Binder design against a DUF1818 domain-containing protein from Cyanobacteriota

Target sequence: MTYFASGDRWRLGYNPSAQVFCGLVGGDGWAIELTRAEIADFLRLSLQLAATMIDMAAELADQEKITCTLESELILVETSGYADRYGLYFQLQTGRKAEGSWSAVDVPELLGAIADLNQAMQSPQEKA

Starting binder: MSKKVIIEINGKPIEVPADGLIIPLSKDMTVSVLPFPDNYVIIIRYRDSKGRPRVEVLEVKKQ

Modelled complex:
Amino acid sequence: MTYFASGDRWRLGYNPSAQVFCGLVGGDGWAIELTRAEIADFLRLSLQLAATMIDMAAELADQEKITCTLESELILVETSGYADRYGLYFQLQTGRKAEGSWSAVDVPELLGAIADLNQAMQSPQEKA
Amino acid sequence: MSKKVIIEINGKPIEVPADGLIIPLSKDMTVSVLPFPDNYVIIIRYRDSKGRPRVEVLEVKKQ
């Protein structure tokens, strides 16, 4: 399956037919090619962080800014801001050493696309 | 069979395969073309006249 979604300042793509770089993440004026393993880690870690931000909101009594970081051997992701309004940052931990970030206004739509793509990559059959 | 796109760089047309490889065009310039269902995304990385790293991202609709 091939996927592409974008908003004003974000883009997310996946084409399993590509030779090396089948994944794409990007923002306003930038984009980074990702291998299959890199985009798979990016999707998984971003969703884990989103779930962590929800859990942290349940533990916090007041509006506090928080920063949460997760990493694999390939990808580091970080959320920062308020639990219900936060930015997303990623960094390649491989030799290419690329990074990118999205502001809080873009993150909800981006996370929706991340969840959609992650689910599609894990499901061999179409979901209704 | 890889699809190809034509990109104009410095007034010269260059044919680049749309196959998800990063192609060096010079010591200071690379291009990649990633195909998606309705578009191509083209990423050009180079250094400008002052030596600063620059990136240009083009989304080209398929029609």
């Amino acid at each position: 399956m091939t996927y592409f979604a974008s908003g004003d300042r974000w883009r997310l793509g996946y084409n399993p037919s590509a030779q090396v770089f089948c994944g794409l993440v990007g923002g306003d004026g930038w984009a980074i090619e990702l291998t299959r393993a890199e985009i798979a880690d990016f999707l998984r870690l971003s969703l884990q962080l989103a779930a962590t931000m929800i859990d942290m909101a349940a533990e916090l009594a007041d509006q506090e800014k928080i920063t949460c970081t997760l990493e694999s051997e390939l990808i580091l992701v970080e959320t920062s801001g308020y639990a219900d309004r936060y930015g997303l940052y990623f960094q390649l931990q491989t030799g290419r050493k690329a990074e990118g970030s999205w502001s809080a206004v873009d993150v909800p739509e981006l996370l929706g696309a991340i969840a959609d793509l992650n689910q599609a990559m894990q499901s061999p059959q179409e979901k209704a | 069979m890889s699809k190809k796109v034509i990109i104009e760089i410095n007034g010269k047309p260059i044919e680049v395969p749309a196959d998800g490889l990063i192609i060096p065009l010079s010591k200071d310039m690379t291009v990649s073309v990633l195909p998606f269902p309705d578009n191509y995304v083209i990423i050009i990385r180079y250094r400008d006249s002052k030596g600063r790293p620059r990136v240009e991202v083009l989304e080209v609709k398929k029609q």

All structures here are computed rather than measured, as is every judgment that a substitution strengthens, weakens or preserves binding.

1. The first variant changes binder serine 32 to phenylalanine, isoleucine 43 to threonine and glutamate 59 to valine. Ser32 hydrogen-bonds to target Glu33, Ile43 rests on target Ala31 and Glu33, and Glu59 touches target Phe4 and forms a salt bridge with Arg11. Predicted binding is greatly reduced, so the starting design remains the incumbent. No reliable pose emerges, perhaps because the new side chains cannot make either polar link.

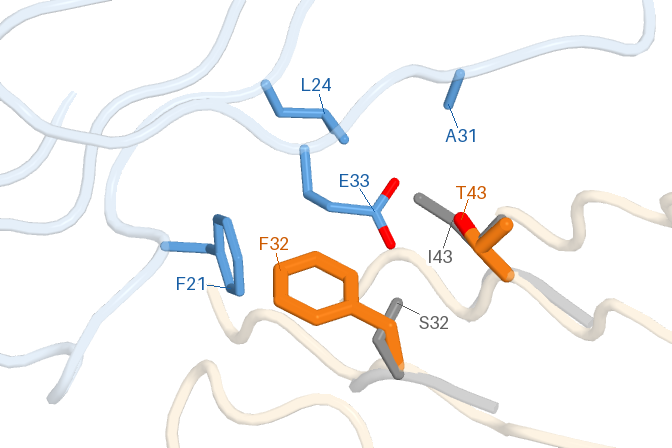
Serine 32 to phenylalanine and isoleucine 43 to threonine near target Ala31 and Glu33, with old side chains gray, new ones orange and target residues blue. The close-ups each come from a single predicted structure, whose polar contacts are dashed; the text counts only contacts that most of the models share.

2. Binder glycine 20, a loop residue whose backbone hydrogen-bonds to that of target Phe21, changes to methionine. This variant is predicted to bind more weakly. Met20 touches target Asn15, Ala18, Phe21 and Cys22, but the loop loses its hydrogen bonds to target Phe21 and Gln19, and the added packing apparently does not compensate.

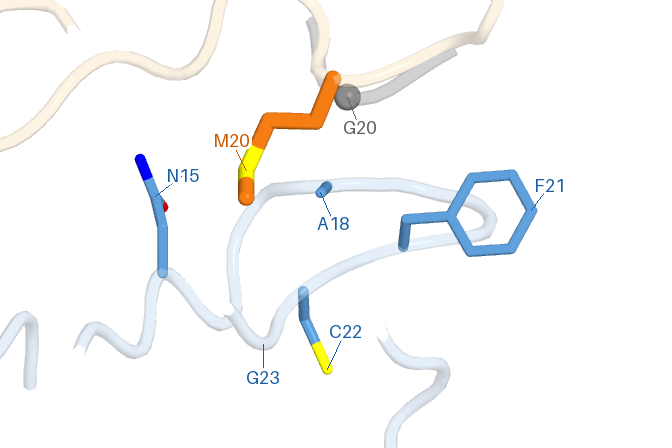
Glycine 20 to methionine near target Asn15, Ala18, Phe21 and Cys22.

3. Binder aspartate 19 to alanine accompanies isoleucine 43 to methionine and glutamate 59 to tyrosine. Asp19 hydrogen-bonds to target Gln19, Ile43 meets target Ala31 and Glu33, and Glu59 pairs with target Arg11. Predicted binding falls sharply. The binder's placement is uncertain, and losing the salt bridge is one possible cause.

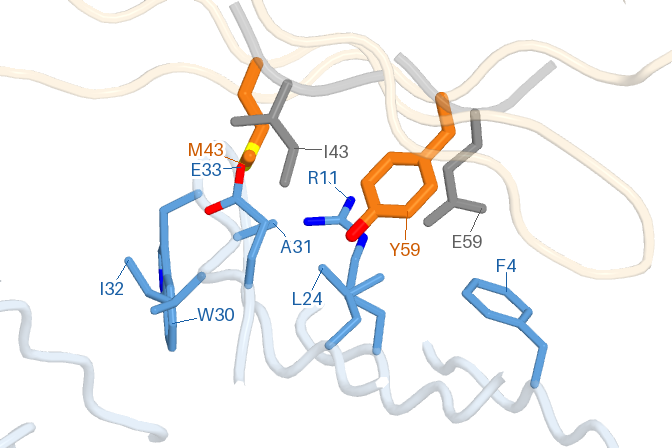
Glutamate 59 to tyrosine and isoleucine 43 to methionine, overlaid on the earlier pose near target Arg11 and Glu33.

4. This variant changes binder aspartate 19 to leucine, phenylalanine 36 to tyrosine and valine 55 to leucine. Asp19 bonds to target Gln19, Phe36 lies against target Phe4, Gly13, Tyr14, Asn15 and Leu24, and Val55 grazes target Gly29 and Trp30. Much weaker binding is predicted, with no dependable pose. A hydroxyl may fit poorly at the well-surrounded position 36, though its effect is not isolated.

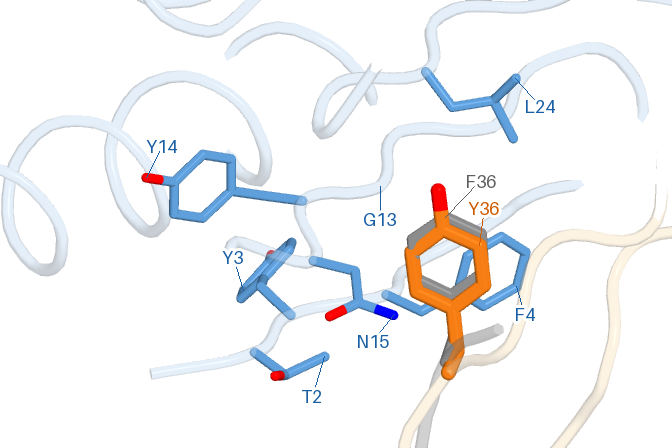
Phenylalanine 36 to tyrosine near target Phe4, Tyr14 and Leu24.

5. Binder glycine 20, with its backbone bond to target Phe21, changes to asparagine. Predicted binding is improved, and this variant becomes the incumbent. Asn20 touches target Ala18 and Phe21 and hydrogen-bonds to the latter's backbone. The bonds to target Gln19 disappear as they do with methionine, so keeping a bond to Phe21 probably distinguishes the two.

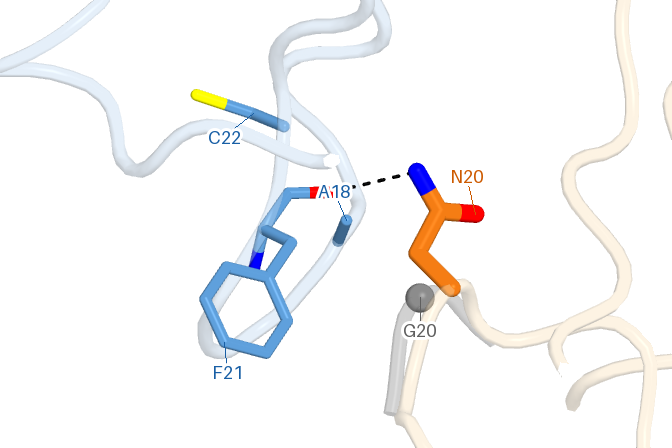
Glycine 20 to asparagine near target Ala18 and Phe21.

6. Binder leucine 21 to valine comes with leucine 34 to lysine and glutamate 59 to asparagine. Leu21 touches target Val20, Leu34 covers target Leu24 and Glu33, and Glu59 pairs with target Arg11. The variant is predicted to bind far more weakly and cannot be placed reliably. A charge beside nonpolar Leu24 and the missing salt bridge could each contribute.

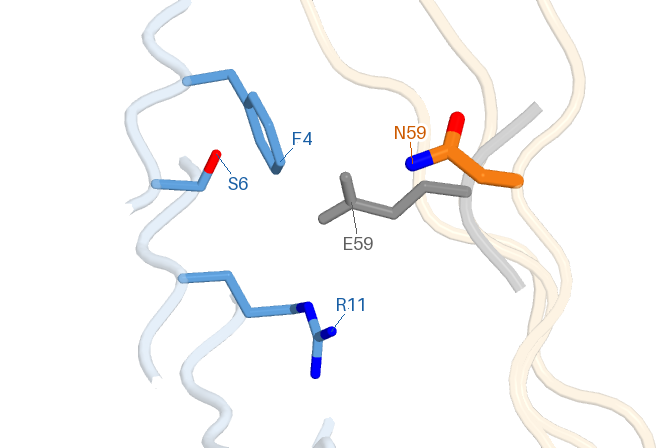
Glutamate 59 to asparagine, overlaid on the earlier pose near target Arg11.

7. The binder substitutions are asparagine 39 to leucine and valine 55 to methionine, at strand positions touching target Phe4 and Trp30 respectively. Tighter binding is predicted, and both carry forward. Leu39 stays on Phe4, while Met55 reaches target Ala31 as well as Trp30. Better nonpolar coverage of either aromatic residue may explain the gain.

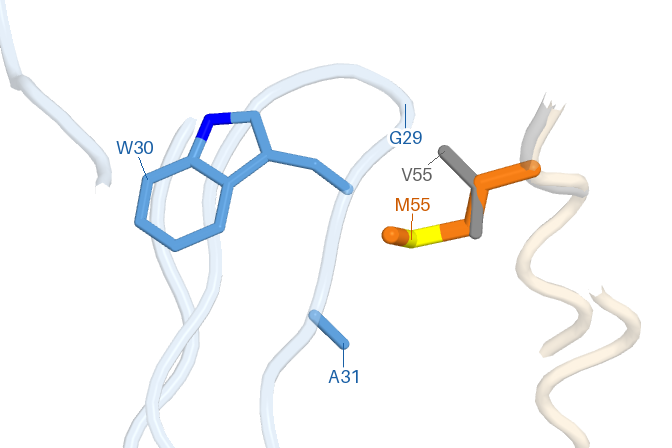
Valine 55 to methionine near target Trp30 and Ala31.

8. Binder serine 32 to arginine and glutamate 59 to aspartate alter the polar partners of target Glu33 and Arg11. Predicted binding is much reduced, and the pose is unresolved. Both new charges complement the target's, which suggests that side-chain length matters at one or both sites.

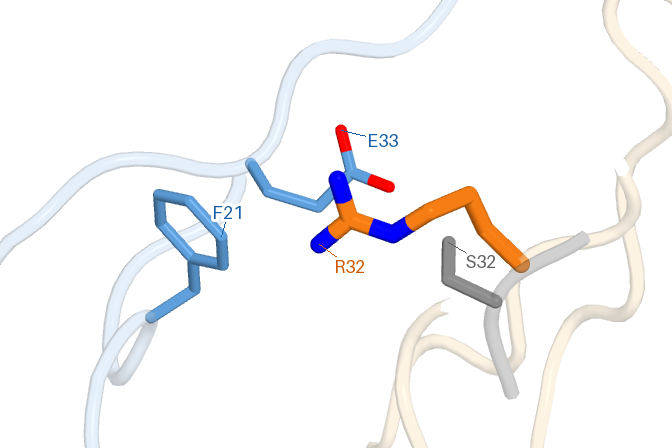
Serine 32 to arginine, overlaid on the earlier pose near target Phe21 and Glu33.

9. This variant changes binder isoleucine 7 to valine, proline 35 to asparagine and aspartate 38 to glutamate. Only Pro35 has a steady contact, a backbone hydrogen bond to target Asn15. Predicted binding is improved, giving a new incumbent. Asn35 keeps that bond, binder Phe36 gains contact with Asn15, and binder Asn20 loses its packing against target Phe21. Removing proline may relax the strand, but the contacts offer no clear explanation.

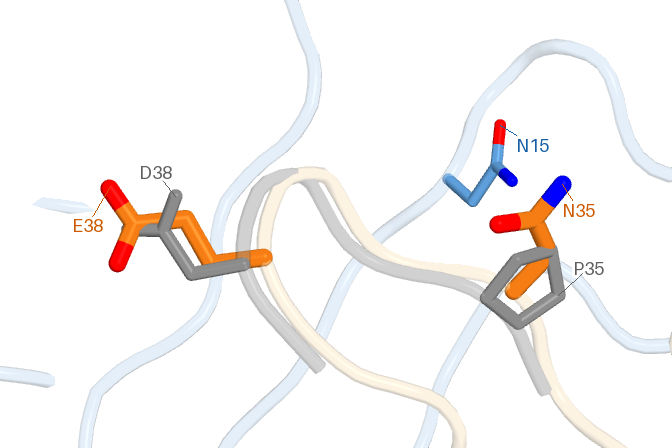
Proline 35 to asparagine and aspartate 38 to glutamate, with target Asn15.

10. Binder serine 32 to threonine joins leucine 34 to tyrosine and leucine 39 to isoleucine. Ser32 bonds to target Glu33, Leu34 meets target Leu24 and Glu33, and Leu39 touches target Phe4. The variant is predicted to bind much more weakly. Those contacts persist, and Tyr34 adds hydrogen bonds to the target backbone at Phe21 and Gly23. However, binder Asn20 loses its bond to Phe21 and its loop neighbours lose packing, suggesting that the ring displaces the loop.

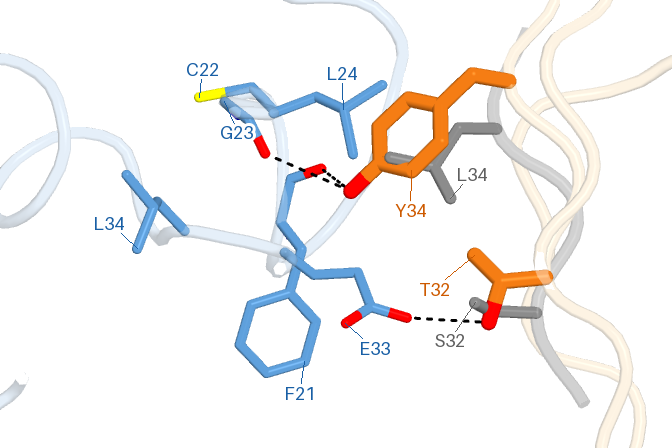
Leucine 34 to tyrosine and serine 32 to threonine near target Phe21, Gly23 and Glu33.

11. The binder substitutions are leucine 21 to valine, phenylalanine 36 to leucine and leucine 39 to phenylalanine. Leu21 touches target Val20, while Phe36 and Leu39 share the patch around target Phe4. Predicted binding drops steeply. Phe39 still meets Phe4, but Val21 loses contact, Leu36 misses target Asn15 and Leu24, and binder Asn20 loses its hydrogen bond. Leucine may underfill the space at position 36.

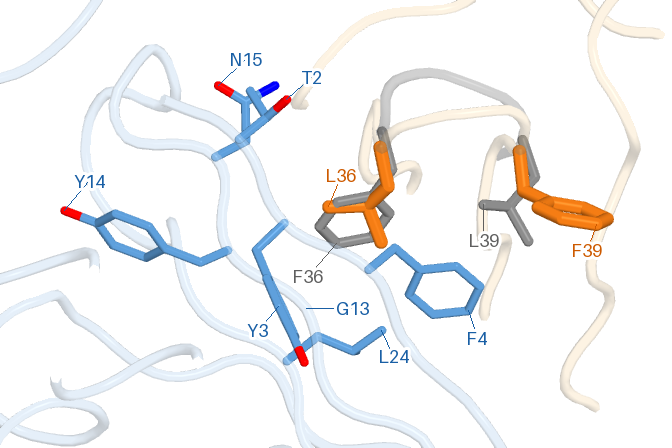
Phenylalanine 36 to leucine and leucine 39 to phenylalanine near target Phe4, Asn15 and Leu24.

12. Binder leucine 21 to arginine accompanies leucine 34 to methionine and proline 37 to glutamate. Leu21 touches target Val20, Leu34 target Leu24 and Glu33, and Pro37 target Thr2. Predicted to bind more tightly, this variant becomes the incumbent. Arg21 and Glu37 only brush the target, whereas Met34 keeps leucine's contacts and adds target Phe21. Its flexible reach is a plausible but unseparated contribution.

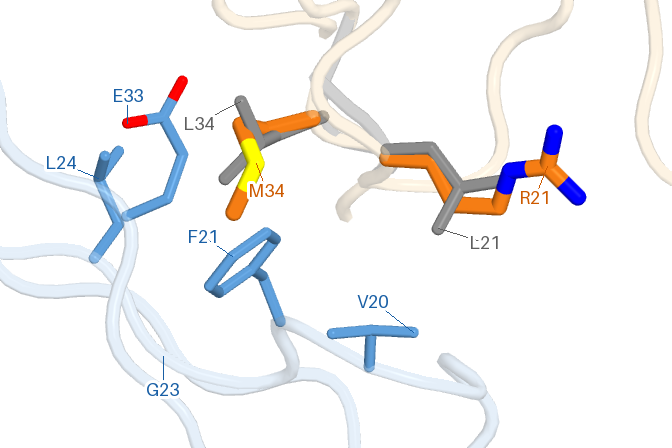
Leucine 34 to methionine and leucine 21 to arginine near target Phe21, Leu24 and Glu33.

13. This variant changes binder methionine 34 to histidine, valine 41 to tyrosine and valine 57 to glutamate. Met34 covers target Phe21, Leu24 and Glu33, Val41 target Phe4 and Leu24, and Val57 target Trp30 and Ala31. Far weaker binding is predicted, without a trustworthy pose. Added bulk and polarity probably suit this largely nonpolar surface poorly.

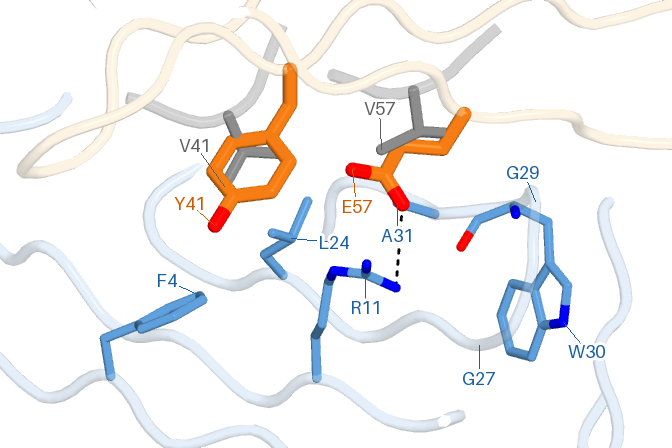
Valine 57 to glutamate and valine 41 to tyrosine near target Phe4, Leu24 and Trp30.

14. Binder lysine 3 to proline comes with isoleucine 42 to valine and isoleucine 43 to valine. Only Ile43 steadily touches the target, at Ala31 and Glu33. Predicted binding is essentially unchanged, and the incumbent stays. Val43 scarcely reaches those residues, while binder Asn20 gains a backbone bond to target Phe21 and binder Arg21 meets target Val20, possibly offsetting the loss.

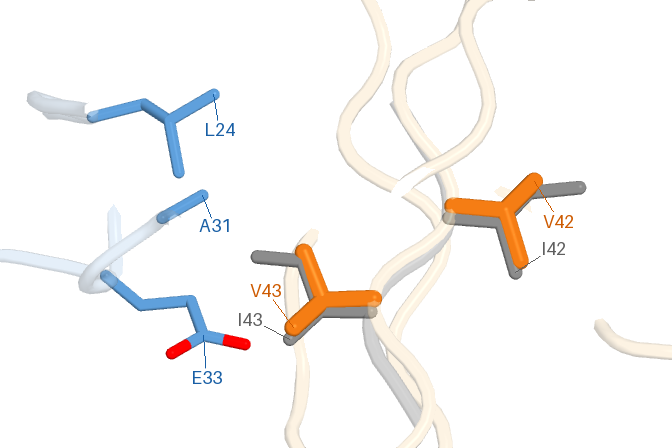
Isoleucines 42 and 43 to valine, with target Ala31 and Glu33.

15. Binder arginine 52, a strand residue without lasting target contact, changes to glutamate. Predicted binding is about the same, so the incumbent is retained. Binder Asn20 gains a backbone bond to target Phe21, but Glu52 stays off the interface, which likely explains why the charge reversal is tolerated.

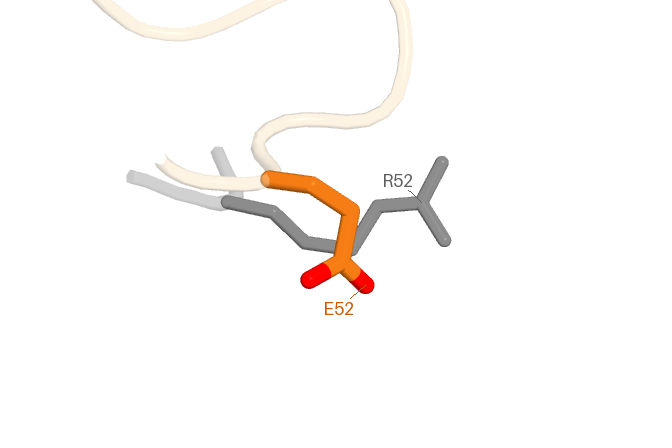
Arginine 52 to glutamate, with no target residue close enough to draw.

16. Binder methionine 34, lying against target Phe21, Leu24 and Glu33, changes to threonine. This substitution alone greatly reduces predicted binding and leaves no reliable pose. A short, polar side chain probably cannot cover the surface that leucine and methionine reach.

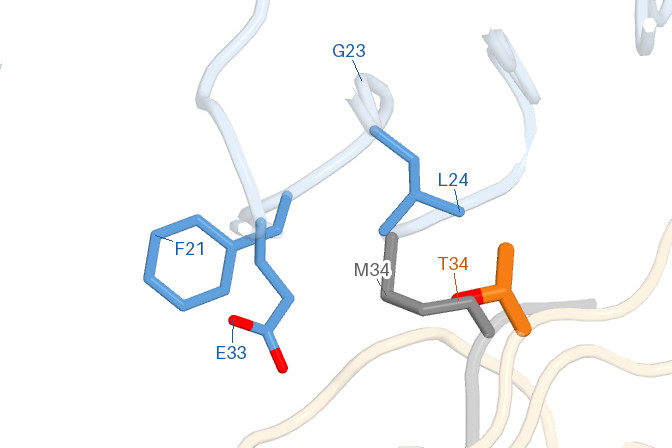
Methionine 34 to threonine near target Phe21, Leu24 and Glu33.

17. Binder serine 26, on a strand and without steady target contact, changes to glycine. Predicted binding is roughly unchanged, and the incumbent stands. Gly26 makes no lasting contact either, suggesting that the interface does not need this side chain.

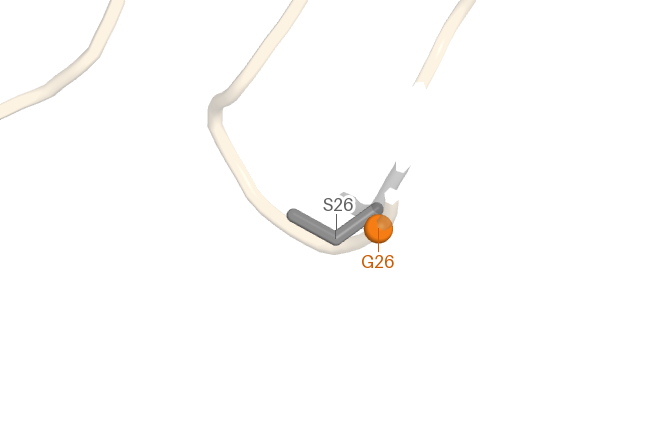
Serine 26 to glycine, with no target residue close enough to draw.

18. The binder substitutions are isoleucine 22 to glutamate and phenylalanine 36 to isoleucine. Ile22 touches target Phe21 and Glu33, while Phe36 spans target Thr2, Phe4, Gly13, Tyr14, Asn15 and Leu24. The variant is predicted to bind much more weakly, and its placement is uncertain. Repulsion from Glu33, loss of the aromatic ring or both could be responsible.

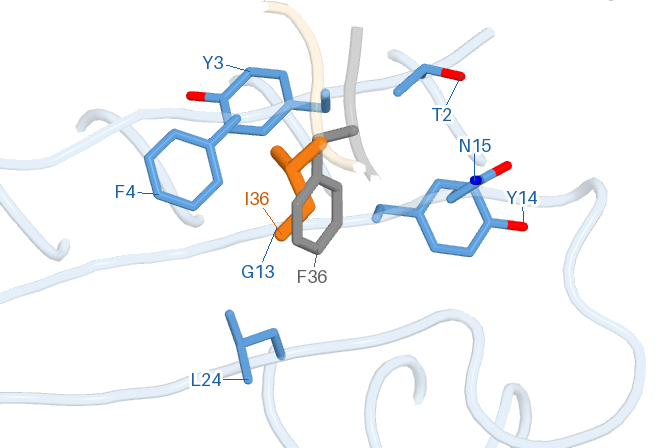
Phenylalanine 36 to isoleucine, overlaid on the earlier pose near target Phe4, Tyr14 and Leu24.

The best design is variant 12, which also carries the substitutions of variants 5, 7 and 9. It has a confidently modelled interface and is predicted to bind far more tightly than the starting binder.

Final binder: MSKKVIVEINGKPIEVPADNRIIPLSKDMTVSVMNFEELYVIIIRYRDSKGRPRMEVLEVKKQ

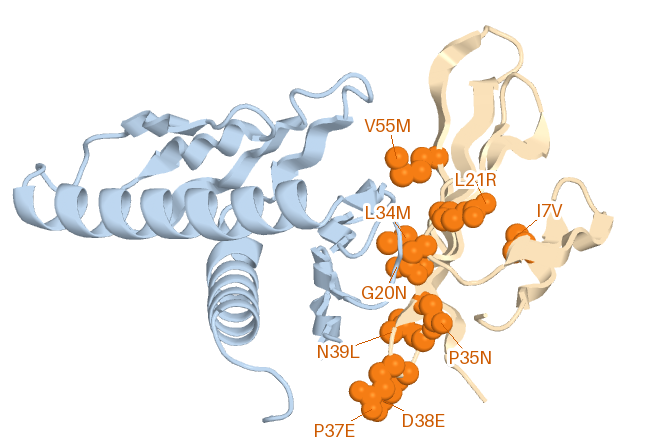
The final complex, with the target pale blue, the binder pale orange and side chains that differ from the start as orange spheres.

The predictions favor a binder that lays nonpolar side chains across the target's strands. Binder position 36 suits phenylalanine, against target Phe4, Gly13 through Asn15, and Leu24. Position 34 suits methionine or leucine over target Leu24, with methionine also reaching Phe21. Around these, binder Leu39 and Val41 cover target Phe4, binder Met55 and Val57 cover target Trp30 and Ala31, and binder Ile22 and Ile43 lie against target Glu33, with valine apparently tolerated at 43.

The favored polar links join binder Asn20 to the backbone of target Phe21, the binder backbone at 35 to target Asn15, binder Ser32 and Arg45 to target Glu33, and binder Glu59 to target Arg11. The predictions argue most directly against threonine at binder position 34 and methionine at 20. They also disfavor replacing binder Phe36 or Glu59, adding bulk at 32 or 41, putting tyrosine or histidine at 34, and introducing charge at 22, 34 or 57, although that evidence comes only from combined substitutions.